Engineer: The target is small ribosomal subunit protein bS6c from Rhodophyta, or possibly one domain of it: MITTQKQLVLTKYETIIILKSDLSEDNITELIDKYQEVLAKNHTKNIFIQNRGRRHLIYPIKQYHDGIFIQINYEANGILVNLFAKLLKFDENVLRFMTIKNMLEKL

The starting minibinder is: DEAKEKLLELFKQYLASLEDNEGQLFEMDFDFSKASPKEVKKYIEEFLKENGLPLPSELEKIFKKYLDNQ

Computed backbone of the complex, before any changes:
């Protein structure tokens, strides 16, 4: 009863990605397609990607005062979240990102 | 509920923009859809305190602007 229920560990996540504001719309589209492909390859459910647009940053990041905000909502396990985080961490186009894990289902 | 939506938007932008939180995973166990703006404000304050994060002036402005009857 204990171990084979790992499919129940699909949890709702929300990742906010802040991209460099000097990226072209074509570059942004290519990045979004890349992120969607990575998520889709790993059996992620209910992927919803929103380009929230260019926004002024509350605090400058790497001397950028604006950023392009991408919001991604998805359901996945922790392995995928770590893989996705590594992808974003080493992407030169990404200024910052953060992920929110929804813990409402903590029993 | 425009106040709640604005508050949550700025809260998430604040967390995402912090240099010390580059790529950090935040766990939240709160149902924002059913909560009042006051309950959301209280949760945000407690969340920031538990994570050792300061309350930014932008969030304080929203608290005052939309939640002035405390």
């Amino acid at each position: 009863m204990i171990t084979t229920q790992k499919q129940l560990v699909l949890t709702k996540y929300e990742t906010i990605i802040i991209l460099k504001s000097d990226l072209s719309e074509d570059n942004i589209t290519e990045l979004i397609d890349k992120y969607q492909e990575v998520l889709a390859k790993n059996h992620t459910k209910n992927i919803f990607i929103q380009n929230r647009g260019r926004r002024h940053l509350i605090y400058p990041i790497k001397q950028y005062h604006d950023g392009i905000f991408i919001q991604i909502n998805y359901e996945a396990n922790g392995i995928l979240v770590n893989l996705f985080a590594k992808l974003l961490k080493f992407d030169e186009n990404v200024l910052r990102f953060m992920t929110i894990k929804n813990m409402l289902e903590k029993l | 509920d425009e106040a709640k939506e604005k508050l949550l938007e700025l809260f998430k932008q604040y967390l995402a923009s912090l240099e010390d939180n580059e790529g950090q995973l935040f766990e939240m166990d709160f149902d924002f859809s059913k909560a009042s703006p006051k309950e959301v404000k209280k949760y945000i304050e407690e969340f920031l305190k538990e994570n050792g994060l300061p309350l930014p002036s932008e969030l304080e402005k929203i608290f005052k602007k939309y939640l002035d009857n405390q």

Analyst: All structures and outcomes here are computed, not measured, and each effect comes from comparing predicted interfaces.

Engineer: What's the verdict on Glu22Asp in the binder?

Analyst: Neutral, with predicted binding about the same. Glu22, in a loop, only grazes target Phe97. The shorter aspartate rests against target Arg96 and hydrogen-bonds to the Phe97 backbone. Other contacts come and go without a net benefit, so the starting design remains the baseline.

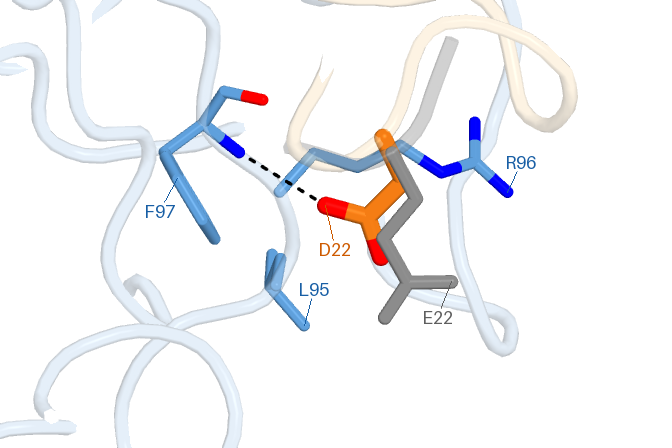
Glu22Asp beside target Leu95, Arg96 and Phe97, with the old side chain gray, the new one orange and target residues blue. The close-ups each come from a single predicted structure, whose polar contacts are dashed; the description keeps to bonds found in a majority of the models.

Engineer: Does Leu10Phe+Glu22Asp+Leu25Ile cost us anything?

Analyst: No, it gains predicted binding and becomes the baseline. In the first helix, Phe10 packs against target Ile58, which leucine hardly reached. Asp22 repeats its contacts, while Ile25 in the loop sits more loosely than the leucine that lay against target Tyr13, Thr99 and Lys101. Asp22 alone was neutral, so the larger hydrophobic surface of Phe10 is a plausible contributor, though it isn't isolated.

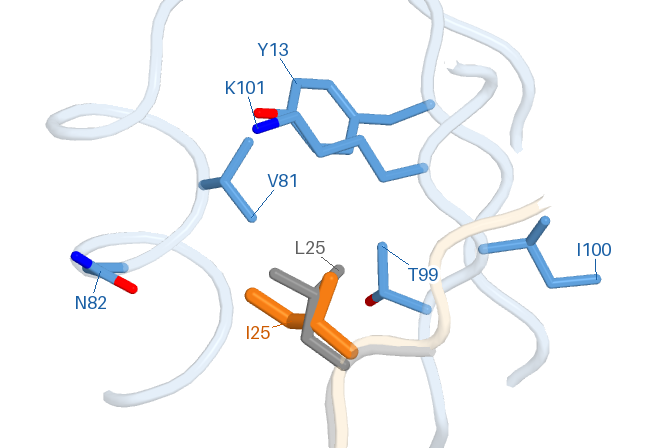
Leu25Ile among target Tyr13, Val81, Asn82, Thr99 and Lys101.

Engineer: Would you keep Glu27Gln+Phe30Met or drop it?

Analyst: Either way; modelled binding hardly shifts, and the baseline stands. Gln27 lies against target Lys101 and Met103 just as glutamate did, suggesting that this loop position can do without its charge. Residue 30 only brushes target Leu104 with either side chain.

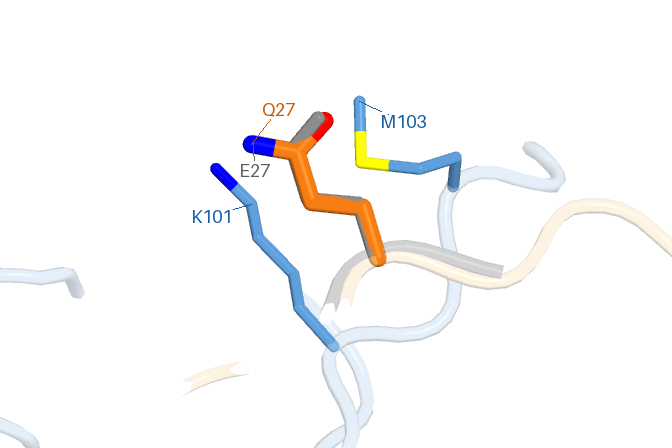
Glu27Gln next to target Lys101 and Met103.

Engineer: What's the verdict on Lys12Arg+Gln24Tyr?

Analyst: Very unfavourable: predicted binding falls sharply, and the binder can't be placed with confidence. In the baseline, helical Lys12 forms a salt bridge with target Glu14 and packs against Ile16 and Ile100, while Gln24 in the loop pairs its backbone with target Thr99. Both replacements add bulk, but without a reliable structure I can't blame either.

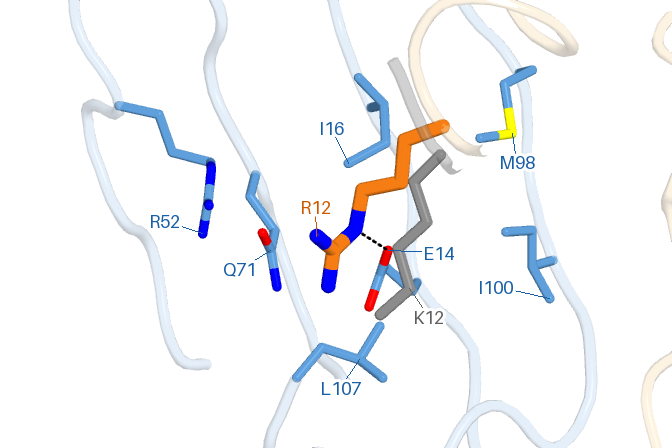
Lys12Arg with target residues including Glu14, Ile16 and Ile100.

Engineer: Does Met28Phe cost us any binding?

Analyst: No, the prediction improves, and this is the new baseline. Met28, in the loop, packed against target Ile100 and made backbone hydrogen bonds to Lys101 and Met103. Phenylalanine gives up those bonds but packs against both Ile100 and Met103, and its rigid ring probably suits that hydrophobic patch. Binder Leu8 and Lys12 now reach Met103 too, and Lys12 adds a salt bridge to target Glu105.

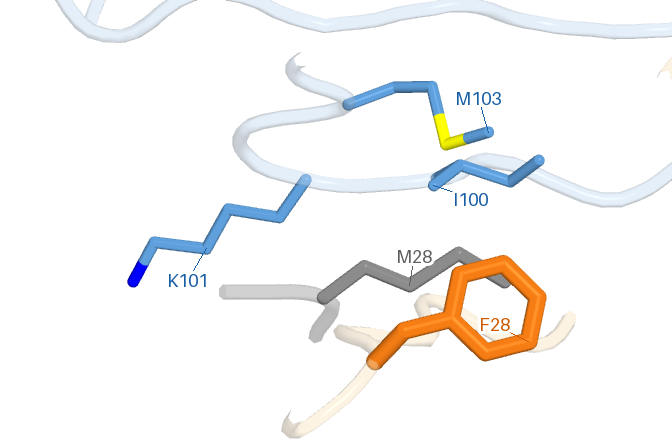
Met28Phe beside target Ile100, Lys101 and Met103.

Engineer: Would you keep Leu15Ile?

Analyst: Drop it; predicted binding suffers badly. Both side chains pack against target Met98 from the first helix. Binder Ser33 loses target Leu107 and binder Pro56 loses target Ile58, but these changes hardly explain so large a fall. Isoleucine branches close to the backbone and may fit this helix less well.

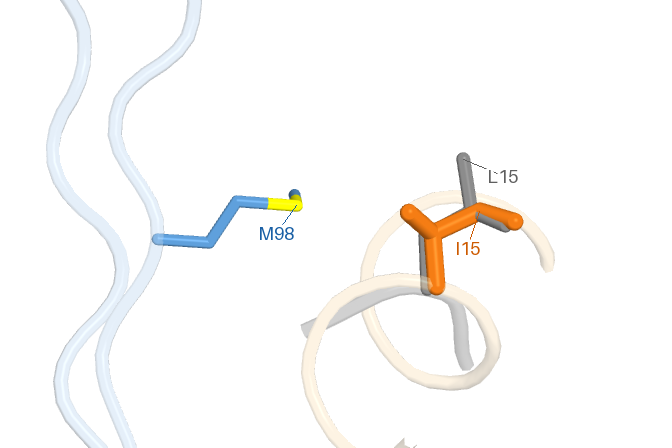
Leu15Ile beside target Met98.

Engineer: What's the verdict on Asn21Gly+Gly23Tyr+Phe32Arg?

Analyst: Much weaker predicted binding, with no dependable placement. All three are loop positions. Asn21 only skimmed target Phe97 and Met98, but Gly23 paired its backbone with Phe97, and Phe32 lay against target Met103. Crowding at 23 or a charge against that methionine could each do harm, and this variant can't separate them.

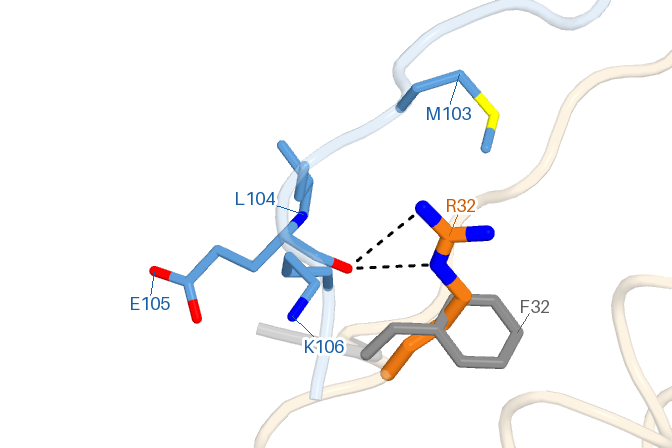
Phe32Arg near target Met103, Leu104, Glu105 and Lys106.

Engineer: Does Leu8Ala+Ser33Gly+Pro54Phe cost us anything?

Analyst: Yes, binding is lost in the model. Helical Leu8 packed against target Met103. Ser33, in a loop, paired its backbone with target Leu104 and also touched Glu105 and Leu107. Neither smaller residue keeps a lasting contact, and Phe54 loses proline's faint touch on target Tyr59. The bridge from binder Lys12 to Glu105 goes too, so a looser hold on the target's tail is a likely cause.

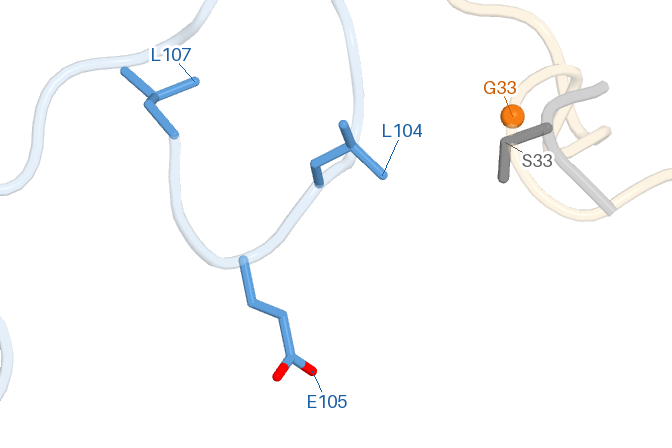
Ser33Gly alongside target Leu104, Glu105 and Leu107.

Engineer: Keep or drop Glu9Trp+Tyr14Ile+Glu27Asp?

Analyst: Drop it; computed binding is weaker. In the first helix, Glu9 formed salt bridges with target Arg52 and Arg55. Tryptophan packs against those arginines and Phe69 but can't balance their charge. Ile14 keeps tyrosine's contact with target Ile58, and Asp27 trades a hydrogen bond to target Asn102 for salt bridges with Lys101 and Lys106. Losing the arginine pairings may outweigh that, although binder Lys12 and Ser33 also shed contacts.

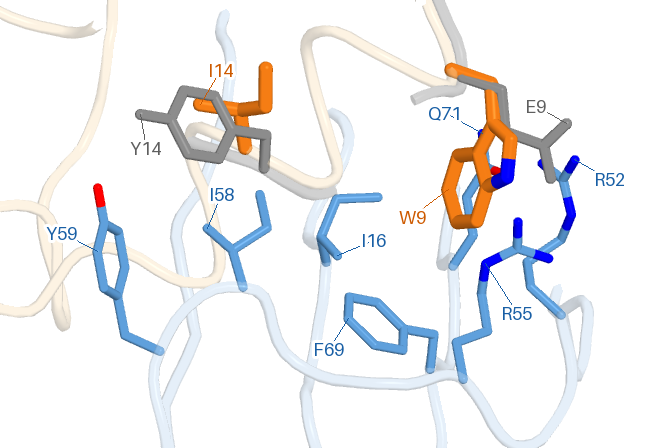
Glu9Trp and Tyr14Ile with target Arg52, Arg55, Ile58, Tyr59 and Phe69.

Engineer: What's the verdict on Gly23Ala?

Analyst: Strongly unfavourable in the prediction, and no trustworthy complex emerges. Gly23 hydrogen-bonds backbone to backbone with target Phe97. Since one added methyl group is enough, I infer that the loop needs either glycine's small size or the backbone angles it allows. That could also account for the earlier result with Tyr23.

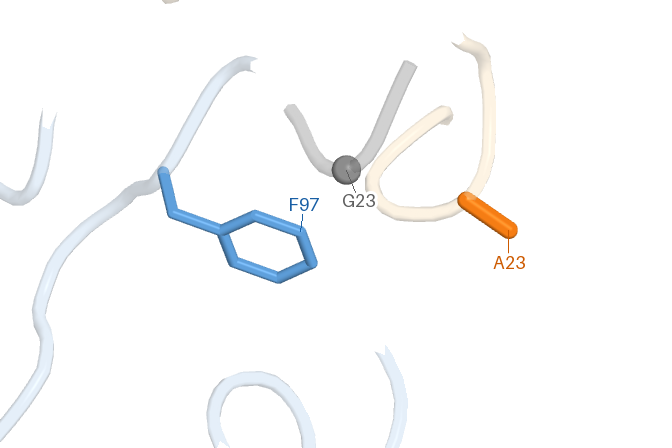
Gly23Ala next to target Phe97.

Engineer: Does Leu8Ile+Asn21Tyr cost us binding?

Analyst: No, it gains in the model and takes over as the baseline. Tyr21 packs against target Met98, which asparagine scarcely touched, and helical residue 8 moves from target Met103 to Glu105. Binder Phe26 picks up target Ile100, while the Lys12 bridge to Glu105 and the Ser33 backbone bond disappear. An aromatic ring against methionine is a plausible benefit, but neither replacement is tested alone.

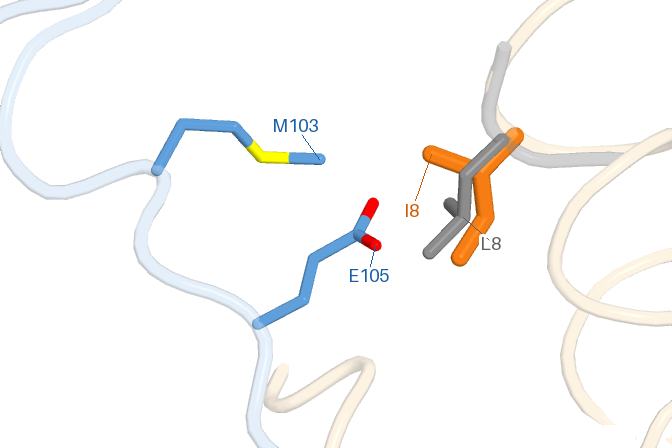
Leu8Ile near target Met103 and Glu105.

Engineer: Would you keep Asp22Pro+Ser33Leu?

Analyst: Drop it; predicted binding is far poorer, and the binder's position becomes uncertain. Asp22 lay against target Arg96 and bonded to the Phe97 backbone, while Ser33 touched target Lys106. Proline could distort the loop just before Gly23, or leucine could crowd the target's tail. Both are guesses.

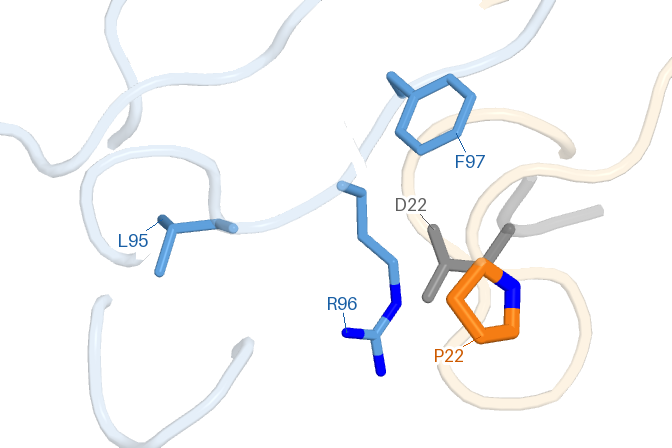
Asp22Pro by target Leu95, Arg96 and Phe97.

Engineer: What's the verdict on Gly23Glu+Phe28Gly?

Analyst: Unfavourable, with a large predicted loss and no reliable binding arrangement. The variant puts a side chain where Gly23 paired with target Phe97, and removes the ring that covered target Ile100 and Met103. Given the alanine result, position 23 could suffice, so the cost of Gly28 stays unknown.

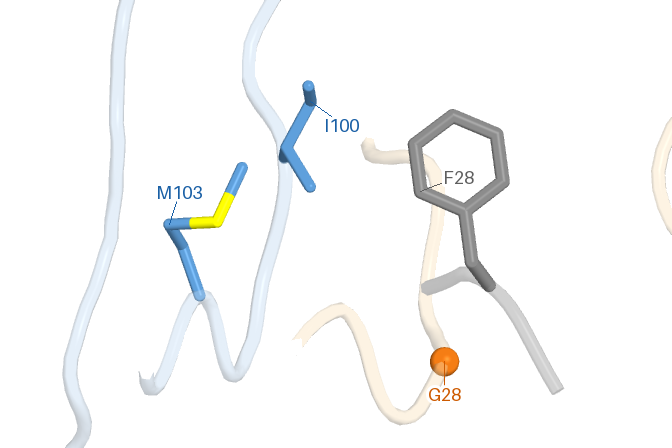
Phe28Gly beside target Ile100 and Met103.

Engineer: Does Gln24Lys cost us anything?

Analyst: No cost; predicted binding holds, and the baseline stays. Lysine keeps glutamine's backbone pairing with target Thr99, a bond that needs no particular side chain. Elsewhere, binder Lys12 and Ser33 regain their bonds to the target's tail while binder Phe26 and Glu27 lose some packing, and these may cancel.

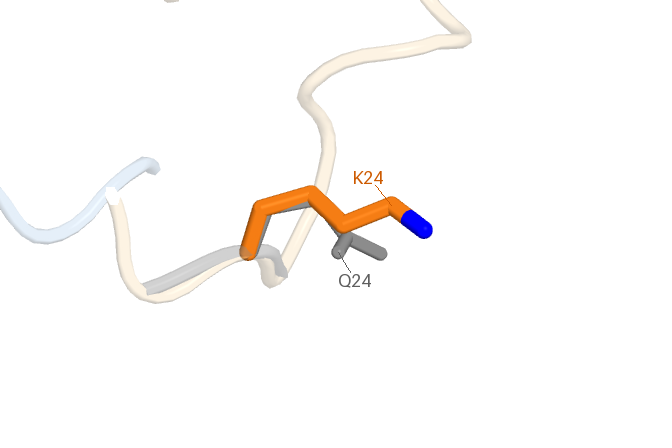
Gln24Lys, with no target residue close enough to be drawn.

Engineer: Keep or drop Lys12Glu?

Analyst: Either way; computed binding barely moves, so the baseline retains lysine. Lys12 bridged to target Glu14 and packed against Ile16, Ile100 and Met103. Glutamate keeps only the Ile100 packing and puts a like charge near Glu14. The contacts don't explain why this is tolerated, but the salt bridge seems dispensable.

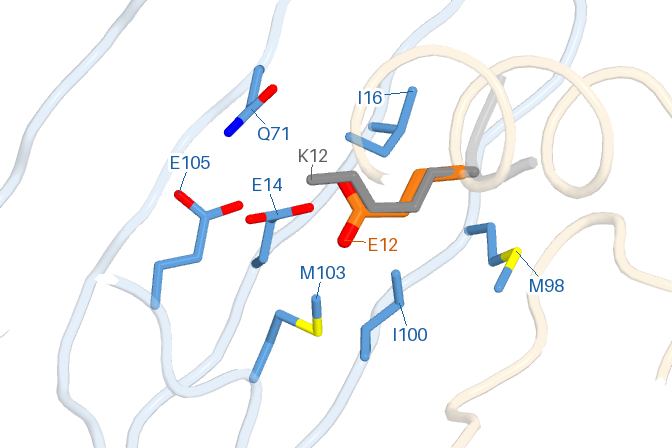
Lys12Glu among target Glu14, Ile16, Ile100, Met103 and Glu105.

Engineer: What's the verdict on Leu18Glu+Tyr21Ala?

Analyst: Very unfavourable, with much weaker predicted binding. In the loop, Leu18 packed against target Tyr59 and Tyr21 against target Met98, and both replacements make only glancing contact. The binder's helix also loses its Glu9 bridge to target Arg55 and its Tyr14 contact with target Ile58. Removing two hydrophobic supports together probably loosens the interface.

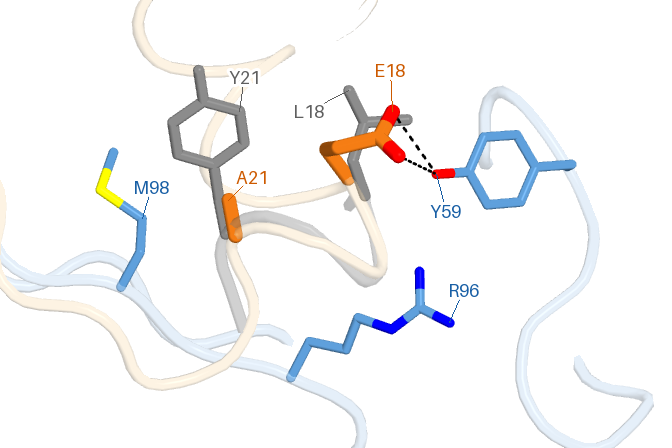
Leu18Glu and Tyr21Ala with target Tyr59, Arg96 and Met98.

Engineer: Does Leu15Tyr+Ala16Val cost us binding?

Analyst: Yes, a great deal in the prediction. Tyr15 still meets target Met98, and Val16 adds target Ile18 and Phe97 to alanine's contacts with Ile16 and Met98. Yet binder Leu18, Tyr21 and Phe26 each lose packing. The bulkier helix face may push its neighbours off the target, though I can't say which replacement is responsible.

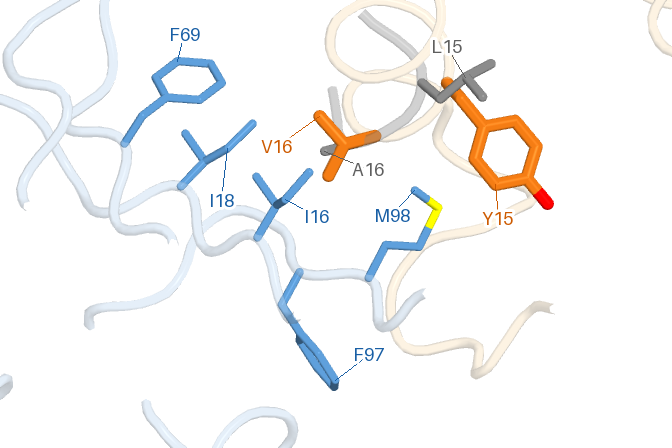
Leu15Tyr and Ala16Val with target Ile16, Ile18, Phe69, Phe97 and Met98.

Engineer: Would you keep Ile8Thr+Lys12Arg?

Analyst: Drop it; modelled binding suffers heavily. The smaller, polar Thr8 loses isoleucine's packing against target Glu105. Arg12 keeps the bridge to target Glu14 and the contact with Ile100, but loses Ile16 and Met103. Arg12 has now appeared in two large losses, which makes it suspect, but each time it came with another replacement.

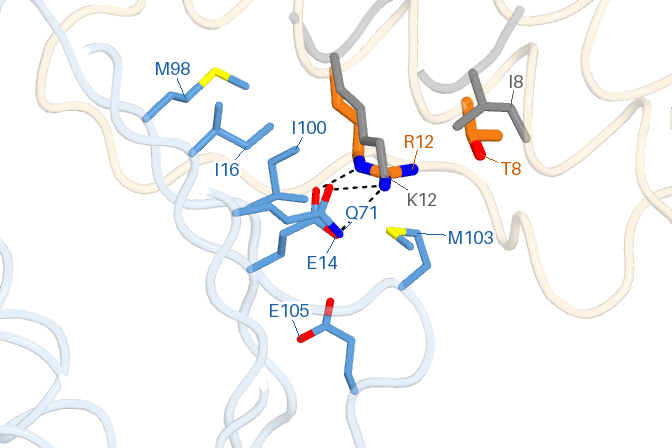
Ile8Thr and Lys12Arg with target Glu14, Ile16, Ile100, Met103 and Glu105.

Engineer: What's the verdict on Leu7Ile+Glu46Lys?

Analyst: Favourable: predicted binding improves, giving a new baseline. Position 7 is in the first helix and 46 in the second, and neither holds a contact with the target before or after. Still, binder Lys12 regains its bridge to target Glu105, and binder Phe32 and Ser33 form backbone bonds with target Leu104. The effect is presumably indirect, and the contacts don't show how it arises.

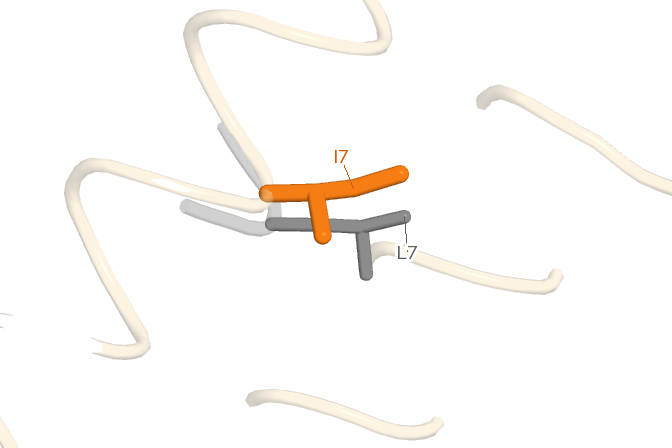
Leu7Ile, with no target residue near enough to be drawn.

Engineer: Which design is best overall?

Analyst: That last baseline, which carries Leu7Ile+Leu8Ile+Leu10Phe+Asn21Tyr+Glu22Asp+Leu25Ile+Met28Phe+Glu46Lys. It is predicted to bind far better than the start, with a confidently modelled interface.

Its sequence is: DEAKEKIIEFFKQYLASLEDYDGQIFEFDFDFSKASPKEVKKYIEKFLKENGLPLPSELEKIFKKYLDNQ

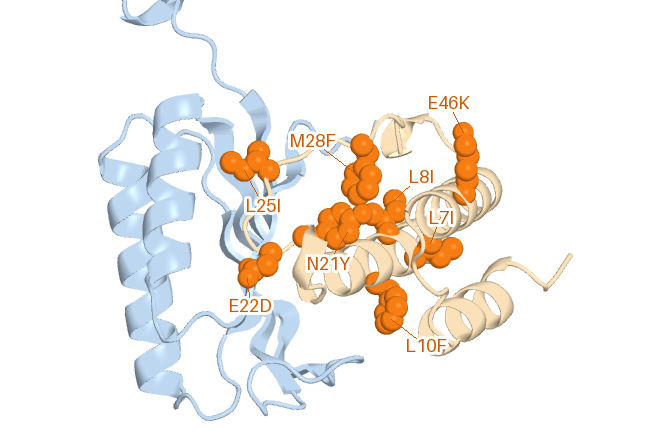
The final complex, with the target pale blue, the binder pale orange and side chains that differ from the start as orange spheres.

Engineer: So what does this target want from a binder?

Analyst: The predictions favour a loop that pairs its backbone with the target strand from Phe97 to Lys101, using binder Gly23, Gln24 and Phe26, with binder Phe32 and Ser33 holding target Leu104 farther along. Around that, they favour hydrophobic cover: binder Leu15, Tyr21 and Phe26 on target Met98, binder Phe28 on target Ile100 and Met103, and binder Phe10, Tyr14 and Leu18 on target Ile58 and Tyr59. An acidic residue at binder position 9 appears to suit target Arg52 and Arg55, whereas charge seems negotiable at binder positions 12, 24 and 27.

The clearest things to avoid, on these predictions, are replacing binder Gly23 and putting isoleucine at 15. Evidence from combined replacements also argues against extra bulk at 15 and 16, arginine at 12, proline at 22, changing Ser33, and stripping hydrophobic side chains from 8, 18 and 21.